Side-chain changes in a minibinder against a Rhizobium DUF4440 protein

The target is a DUF4440 domain-containing protein from Rhizobium, and the sequence used may represent one domain of it. The site spans strands, loops and helical segments, mixing charged, polar and hydrophobic side chains. The binder has 79 residues and three helices. All structures and outcomes here are computed, with each verdict resting on a predicted interface and none on an experiment.

Target sequence: MNRQTAETIIALEQCLHQPAIRTAQDRVTHLLAEDFIEFGSSGRIFDRQTTVAALAAETPSVPDERLETLDYVVKELAGEVVLITYRARRTGSWTGSIRETLRSSIWAFRDGRWQMIFHQGTIVPSA

Starting binder: DAEFWRRLRAQLRGPLSDDRYVAIVSDATEYMMARERARRGLAGIPPSQYSGPLRREMRRLRRRLWRLAEEIVEAMAEQ

Predicted starting complex, target first:
């Protein structure tokens, strides 16, 4: 897998971290596959429709939460199927709490575009 | 404290993304941990200075409070 494809996948993943994208139903629907499944870090399960609805319901009342993502690894699983893994670190809710999750997504090139077919989060326990 | 829970409840309107749910539960957990640390005279003492047994006890407490926070958040969401 070439470096440009890896950079593209990272950029697509990061689009879904942006509040303006997350609340834009058409934009999120475009990035997710029709058969998309998410296993949330809370143990809840989402499909494309429920993900789009939940993200659209995120309000501007979310405080200035800082998100840092790091340790990106991109691995080609098959032709036009890519695994991305990374660590997400969030701070800045009203308690100043820091929480960290490990993230994995599978992207597949379908219908002329990369689409996320799977996402899973895993909570890293805090000390 | 009543203000914290009122503001937290305000965030529970409508469907929640996984990230939002975890953020809310985490905030409630850390709020309760901070009160418990203060009650035990540990406010301002960095965890790096805890004895091994104390560190293990505080980890067990945090896991308990996480589950309690989940119950509180679920109960608020049902209203």
């Amino acid at each position: 897998m070439n470096r440009q494809t890896a950079e593209t996948i990272i950029a697509l993943e990061q689009c879904l971290h942006q509040p303006a994208i997350r609340t834009a139903q058409d934009r999120v629907t475009h990035l997710l596959a029709e058969d998309f499944i998410e296993f949330g870090s809370s143990g809840r399960i989402f499909d494309r429709q429920t993900t789009v609805a939940a993200l659209a319901a995120e309000t501007p009342s979310v405080p200035d939460e800082r998100l840092e993502t790091l340790d990106y690894v991109v691995k080609e699983l098959a032709g036009e199927v890519v695994l991305i893994t990374y660590r997400a670190r969030r701070t800045g809710s009203w308690t100043g709490s820091i929480r960290e999750t490990l993230r994995s997504s599978i992207w597949a090139f379908r219908d002329g575009r990369w689409q996320m077919i799977f996402h899973q989060g895993t909570i890293v326990p805090s000390a | 404290d009543a203000e914290f829970w009122r503001r937290l409840r305000a965030q529970l309107r409508g469907p929640l993304s996984d990230d939002r749910y975890v953020a809310i539960v985490s905030d409630a957990t850390e709020y309760m941990m901070a009160r418990e640390r203060a009650r035990r005279g540990l406010a301002g003492i960095p965890p790096s200075q805890y004895s091994g047994p104390l560190r293990r006890e505080m980890r067990r407490l945090r896991r308990r409070l996480w589950r309690l926070a989940e119950e509180i958040v679920e109960a608020m969401a049902e209203q």

At the start, the binder's first helix rests on the target's Trp94, while the following loop and second helix lie near the target's Ser41, Ser42 and Arg44. Each variant is made from the best design so far and compared with it. Mutated residues always belong to the binder, and their contact partners to the target.

The first variant, V22L, replaces a second-helix valine that rests against the target's Ser42. It is predicted to bind better and is carried forward. Leu22 reaches the target's Ser41 and Ile123, and the binder's Ser17 gains a backbone hydrogen bond to Arg44. The longer side chain probably fills space by Ile123 that valine cannot reach.

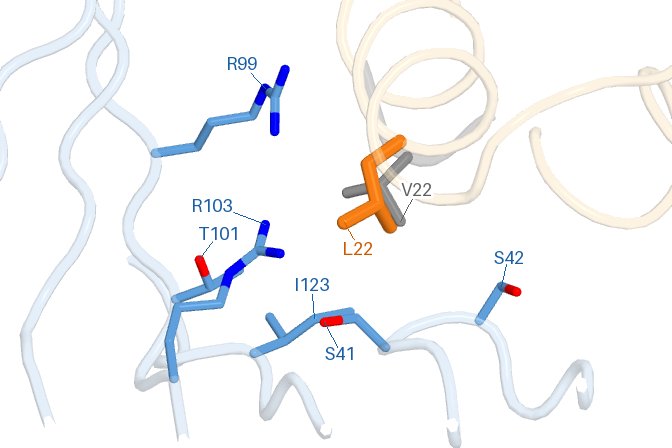
V22L, with the old side chain in gray, the new one in orange and target residues, including Ser41, Ser42 and Ile123, in blue. Here and below, any dashes link polar atoms that lie close in one sampled model; only those that persist from model to model count as bonds in the text.

L16P and Y21V alter a loop leucine whose backbone hydrogen-bonds to the target's Arg44 and a tyrosine lying against Ser42 and Arg44. Predicted affinity decreases sharply. Val21 keeps only Ser42, and both Pro16 and the binder's Ser17 lack the backbone bonds to Arg44. Proline has no amide hydrogen and restricts the backbone, so it may distort the loop, although the smaller valine could also contribute.

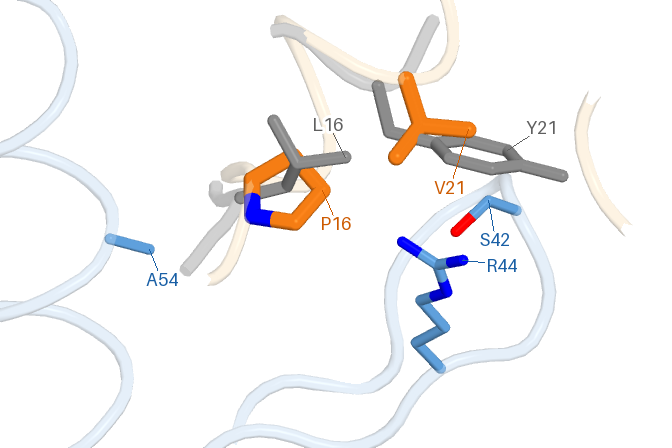
L16P and Y21V beside the target's Ser42, Arg44 and Ala54.

S26A removes the hydroxyl from a second-helix serine that grazes the target's Arg99. Predicted binding is essentially unchanged, and the mutation is not kept. Ala26 only brushes Ser97 and Arg99, suggesting that the hydroxyl contributes little.

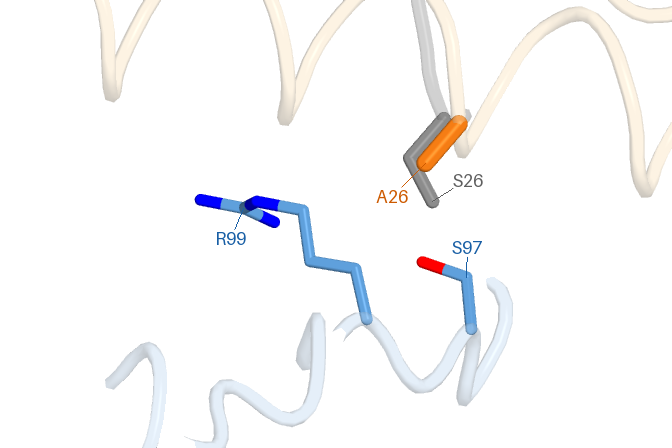
S26A near the target's Ser97 and Arg99.

R20A shortens an arginine lying against the target's Val62, and A77M changes a third-helix residue with no lasting target contact. The pair is predicted to stabilize the complex, and both mutations are retained. Ala20 just grazes Glu58 and Met77 stays clear of the target, so contacts do not explain the gain. Removing a positive charge near an arginine-rich surface may help, but neither mutation is tested alone.

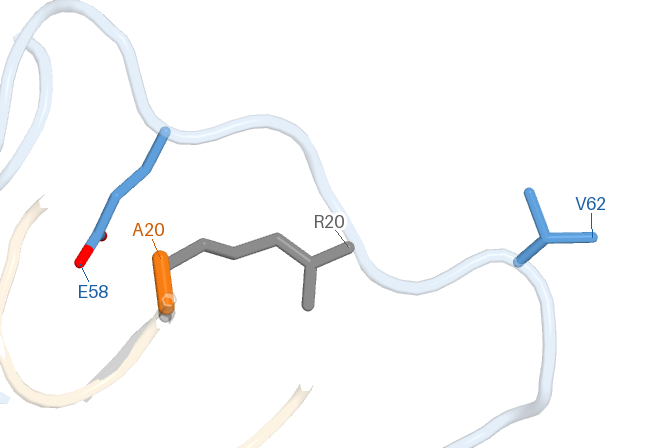
R20A with the target's Glu58 and Val62.

L22D puts a charge in place of the leucine on the target's Ser41 and Ile123, while A43P changes a loop residue away from the interface. This variant is predicted to bind worse. Asp22 forms a salt bridge with Arg99 but gives up the leucine's packing, and Pro43 makes no contact. The salt bridge may be a poor trade for hydrophobic contact, though the proline could share the blame.

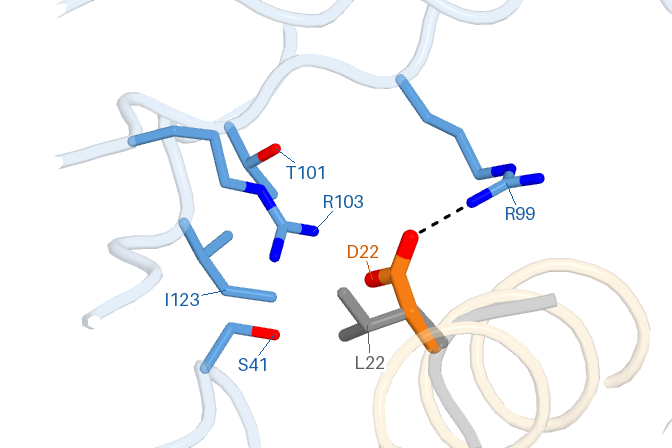
L22D among the target's Ser41, Arg99 and Ile123.

D18E lengthens an aspartate that hydrogen-bonds to the target's Ser41 and Ser42 and sits on Gly40 and Phe46, near the like-charged Glu38. Its companion, R63D, replaces a third-helix arginine bonded to the backbone of Ser126. Predicted affinity holds steady, and neither is adopted. Glu18 keeps the bonds to Ser42 and trades those to Ser41 for a salt bridge with Arg44, while Asp63 scarcely reaches Ser126. Gains and losses may cancel.

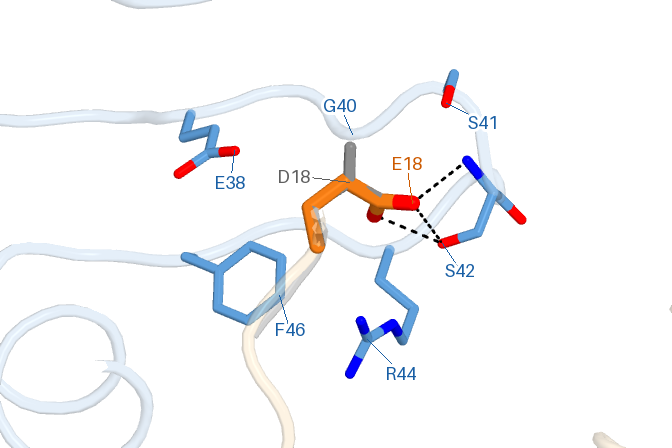
D18E with the target's Glu38, Ser41, Ser42, Arg44 and Phe46.

M32L changes a second-helix methionine that has no persistent contact with the target. The predicted stability of the complex stays about the same, so methionine remains. Leu32 is likewise out of contact, as fits a conservative swap outside the interface.

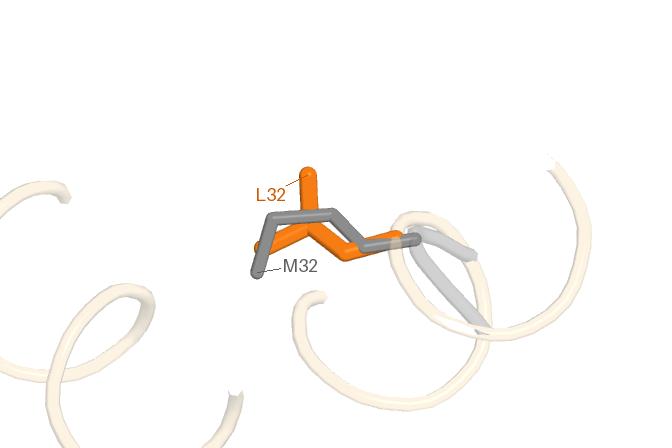
M32L, with no target residue near enough to be drawn.

L16D and S26K introduce charges at the loop leucine bonded to the target's Arg44 and the serine grazing Arg99. They are predicted to destabilize the complex severely. No reliable binding arrangement emerges, so new contacts cannot be assigned. Losing leucine might unsettle the loop, and lysine might be repelled by Arg99.

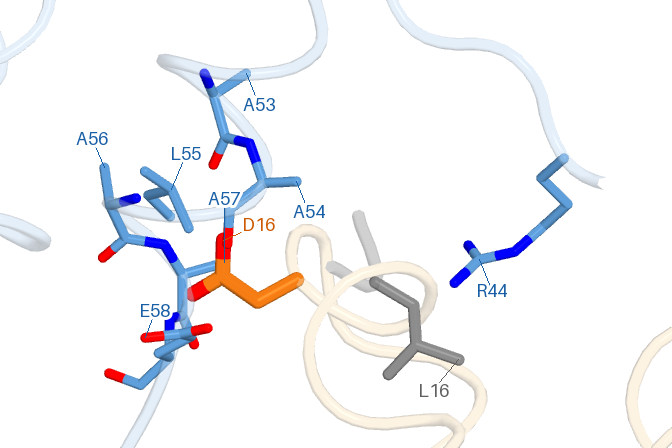
L16D superimposed on the earlier design's pose, near the target's Arg44 and Ala54.

A20G strips the methyl group that brushes the target's Glu58, and L22F enlarges the residue on Ser41 and Ile123. Predicted affinity decreases. Phe22 lies against Arg99, Thr101 and Ile123, Gly20 loses touch with the target, and the binder's Asp19 loses its salt bridge to Arg90. The ring may shift the helix, or glycine may loosen it.

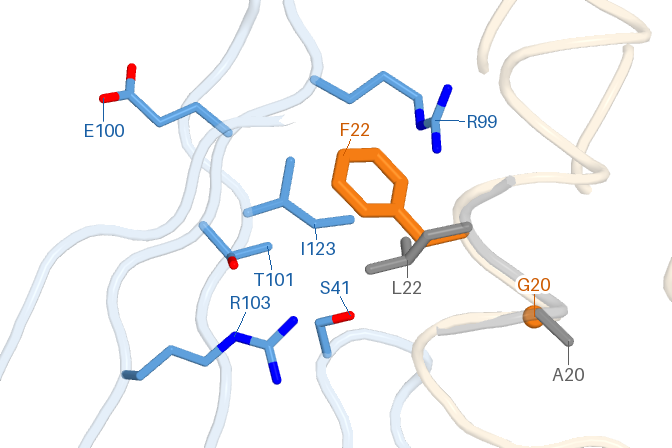
A20G and L22F, with the target's Arg99, Thr101 and Ile123.

L16E and Y21N place polar side chains at the leucine bonded to the target's Arg44 and the tyrosine on Ser42. The variant is predicted to bind far worse. Its placement on the target is too uncertain for contacts to be read, but losing both large side chains plausibly removes support where the loop meets the helix.

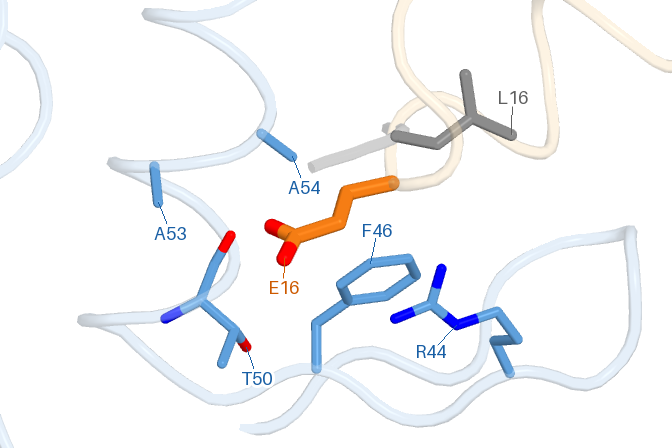
L16E near the target's Arg44, Phe46 and Ala54.

S26A returns, again at the serine grazing the target's Arg99, now with L68E at a third-helix position out of contact with the target. Predicted affinity increases, and both mutations join the best design so far. Ala26 only skims Ser97 and Arg99 and Glu68 makes no contact, but the binder's Phe4, Arg7 and Leu8 now settle against the target's Trp94. Since S26A alone was neutral in an earlier background, L68E or the combination may act indirectly, perhaps through helix packing or overall charge.

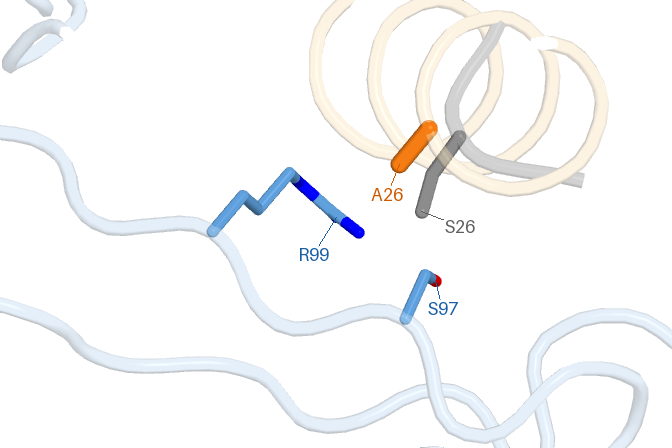
S26A beside the target's Ser97 and Arg99.

L16I alters the branching of the leucine bonded to the target's Arg44, and A23I enlarges a second-helix alanine that skims Glu65 and Arg99. The result is a large drop in predicted affinity. Ile16 keeps the backbone bond and leans on Arg44, and Ile23 meets Val62 and Arg90. However, the binder's Leu8 leaves Trp94, Pro15 leaves Ala57, and Asp19 loses a backbone bond to Arg99. Either isoleucine may push the binder out of register.

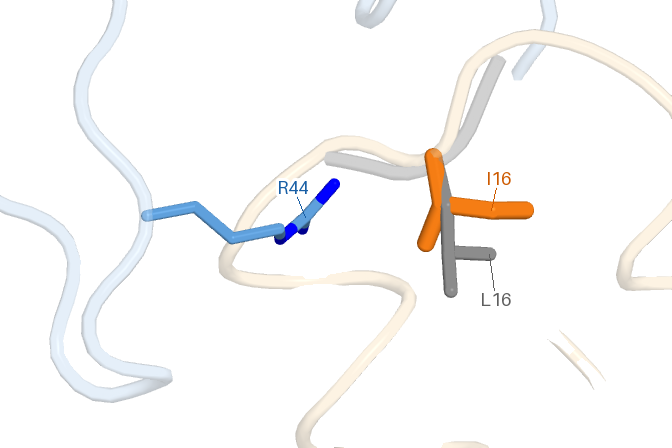
L16I beside the target's Arg44.

D18P and L22N replace the aspartate bonded to the target's Ser41 and Ser42 and the leucine now resting on Ser41 and Arg99. The complex is predicted to be much less stable. No dependable pose is found. Proline cannot reproduce the carboxylate's hydrogen bonds and asparagine offers little hydrophobic surface, so either could be responsible.

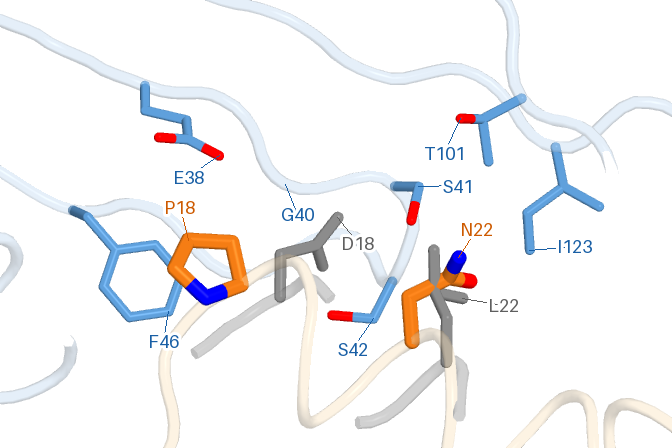
D18P and L22N, with the target's Ser41, Ser42, Phe46 and Ile123.

D19Y changes the second-helix aspartate that forms salt bridges with the target's Arg22, Arg90 and Arg103. This single mutation is predicted to destabilize the complex strongly. Tyr19 lies against the same arginines but cannot balance their charge, and a new salt bridge from the binder's Asp18 to Arg103 does not compensate. The cluster appears to need a compact, negatively charged partner.

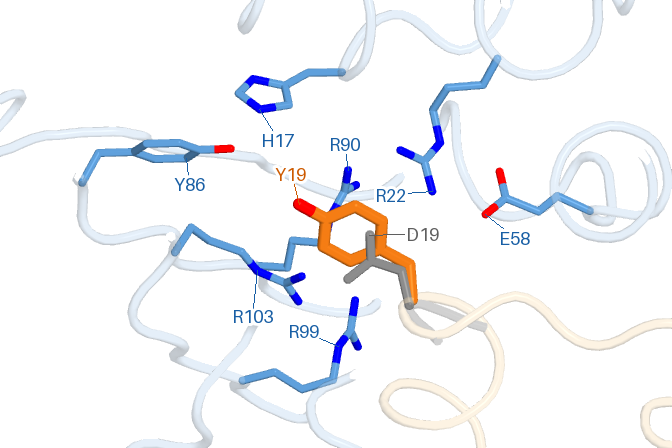
D19Y among the target's Arg22, Arg90 and Arg103.

D18N neutralizes the aspartate at the target's Ser41 and Ser42, and L22Y puts a ring in place of the leucine on Ser41 and Arg99. Predicted binding is far weaker. Asn18 hydrogen-bonds to Glu38, Ser42 and Arg44, while Tyr22 meets Arg99, Thr101 and Ile123 and bonds to the backbone of Glu100. Both lose Ser41, which may matter more than the added contacts or the relief of repulsion from Glu38.

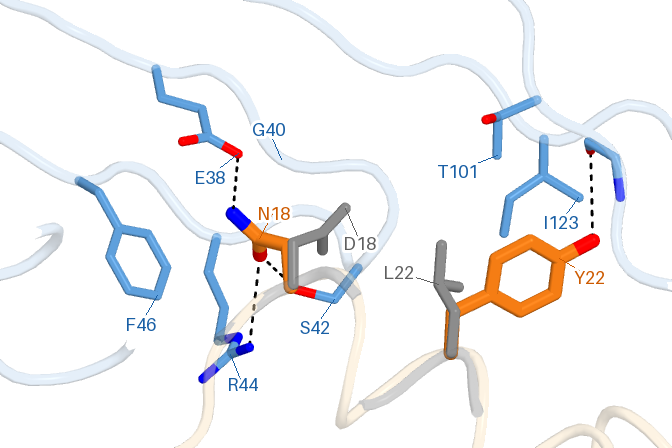
D18N and L22Y, with the target's Glu38, Ser42, Arg44, Thr101 and Ile123.

P15A replaces a loop proline lying on the target's Ala54 and Ala57, and Y21F removes the hydroxyl from the tyrosine on Ser42. Together they are predicted to bind much worse. Phe21 keeps Ser42, but Ala15 retains only Ala54, and the binder's Arg7 and Leu8 leave Trp94. A more flexible loop could explain this, although a role for the hydroxyl cannot be excluded.

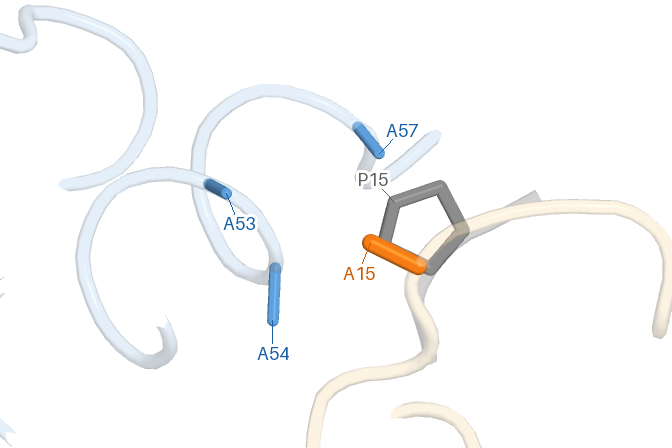
P15A with the target's Ala53, Ala54 and Ala57.

L16F enlarges the leucine bonded to the target's Arg44, and L22D charges the position on Ser41 and Arg99. Predicted affinity falls steeply. The binder has no trustworthy placement, so the cause is uncertain. The ring may crowd the loop, adding to a cost suspected earlier for Asp22.

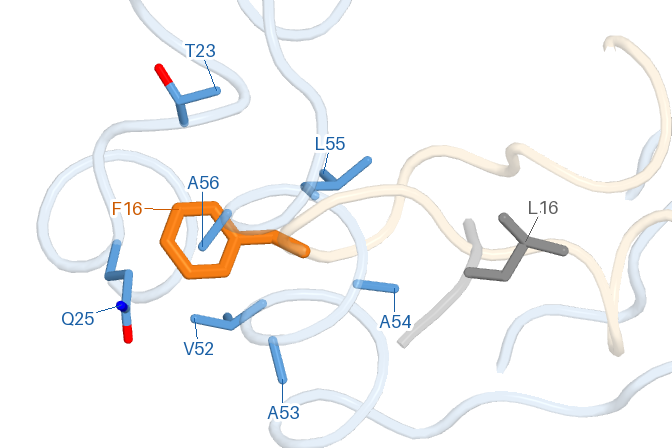
L16F overlaid on the earlier design's pose, near the target's Ala53, Ala54 and Leu55.

L22D, at the leucine on the target's Ser41 and Arg99, is next paired with A26S, which restores serine where alanine skims Ser97 and Arg99. The variant is predicted to destabilize the complex greatly. Asp22 again bridges to Arg99 and Ser26 rests against it, but the first helix loses its hold on Trp94. As before, the salt bridge seems unable to replace leucine, though the serine may also contribute.

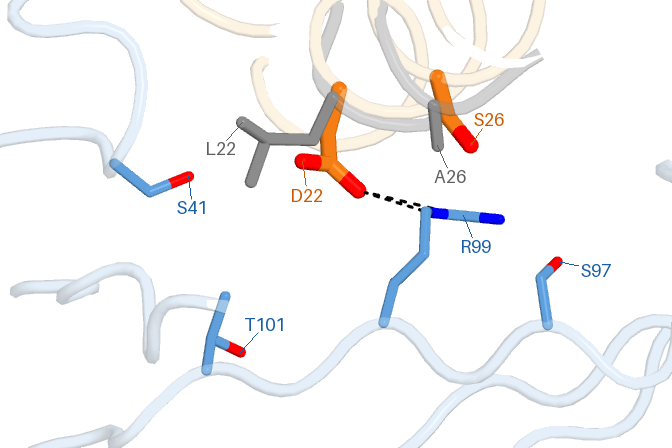
L22D and A26S, with the target's Ser41, Ser97 and Arg99.

D18N, at the aspartate bonded to the target's Ser41 and Ser42, is combined with A20I, which enlarges the alanine brushing Glu58. A much weaker complex is predicted. Asn18 bonds to Glu38 and Ser42 but loses Ser41, Ile20 presses on Glu58, and the first helix again leaves Trp94. Both variants with Asn18 fare poorly, which suggests that the charge matters, although each carries another mutation.

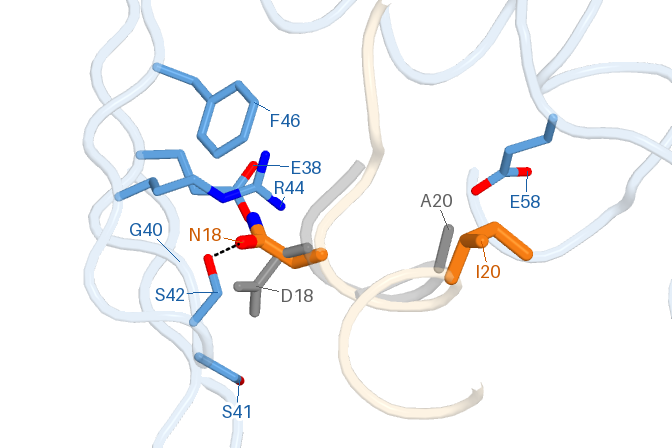
D18N and A20I, with the target's Glu38, Ser41, Ser42 and Glu58.

The best design overall carries R20A, V22L, S26A, L68E and A77M. It is predicted to bind far better than the starting design, with a confidently modelled interface.

Final binder: DAEFWRRLRAQLRGPLSDDAYLAIVADATEYMMARERARRGLAGIPPSQYSGPLRREMRRLRRRLWREAEEIVEAMMEQ

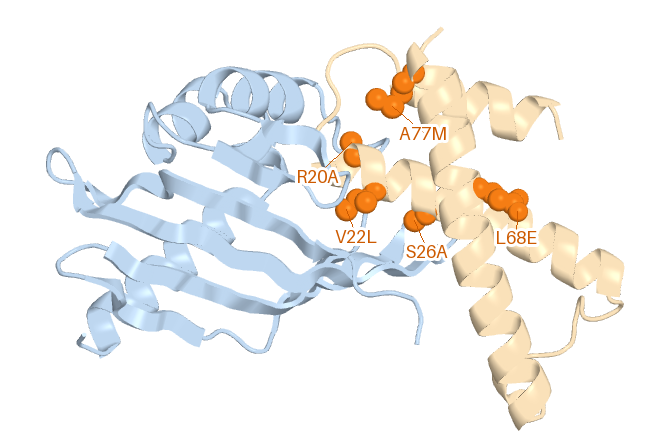
The final complex, with the target in pale blue, the binder in pale orange and side chains that differ from the start as orange spheres.

The predictions favor an acidic start to the binder's second helix. Asp19 meets the target's Arg22, Arg90 and Arg103, and position 18 hydrogen-bonds to the target's loop at Ser41 and Ser42, where aspartate serves and glutamate appears tolerated. Position 22 does best with leucine, a medium-sized aliphatic side chain near Ser41, Arg99 and Ile123. These preferences are clearest at positions 19 and 22, where single mutations isolate an effect.

Evidence from paired mutations also favors keeping the binder's Pro15 on the target's Ala54 and Ala57, Leu16 with its backbone bonded to Arg44, and Tyr21 on Ser42. Alanine suits positions 20 and 26, and the best design holds Phe4, Arg7 and Leu8 against the target's Trp94. The predictions discourage replacing either acid with a neutral residue, altering the loop, putting polar or aromatic residues at position 22, and adding bulk for new contacts at the expense of established ones.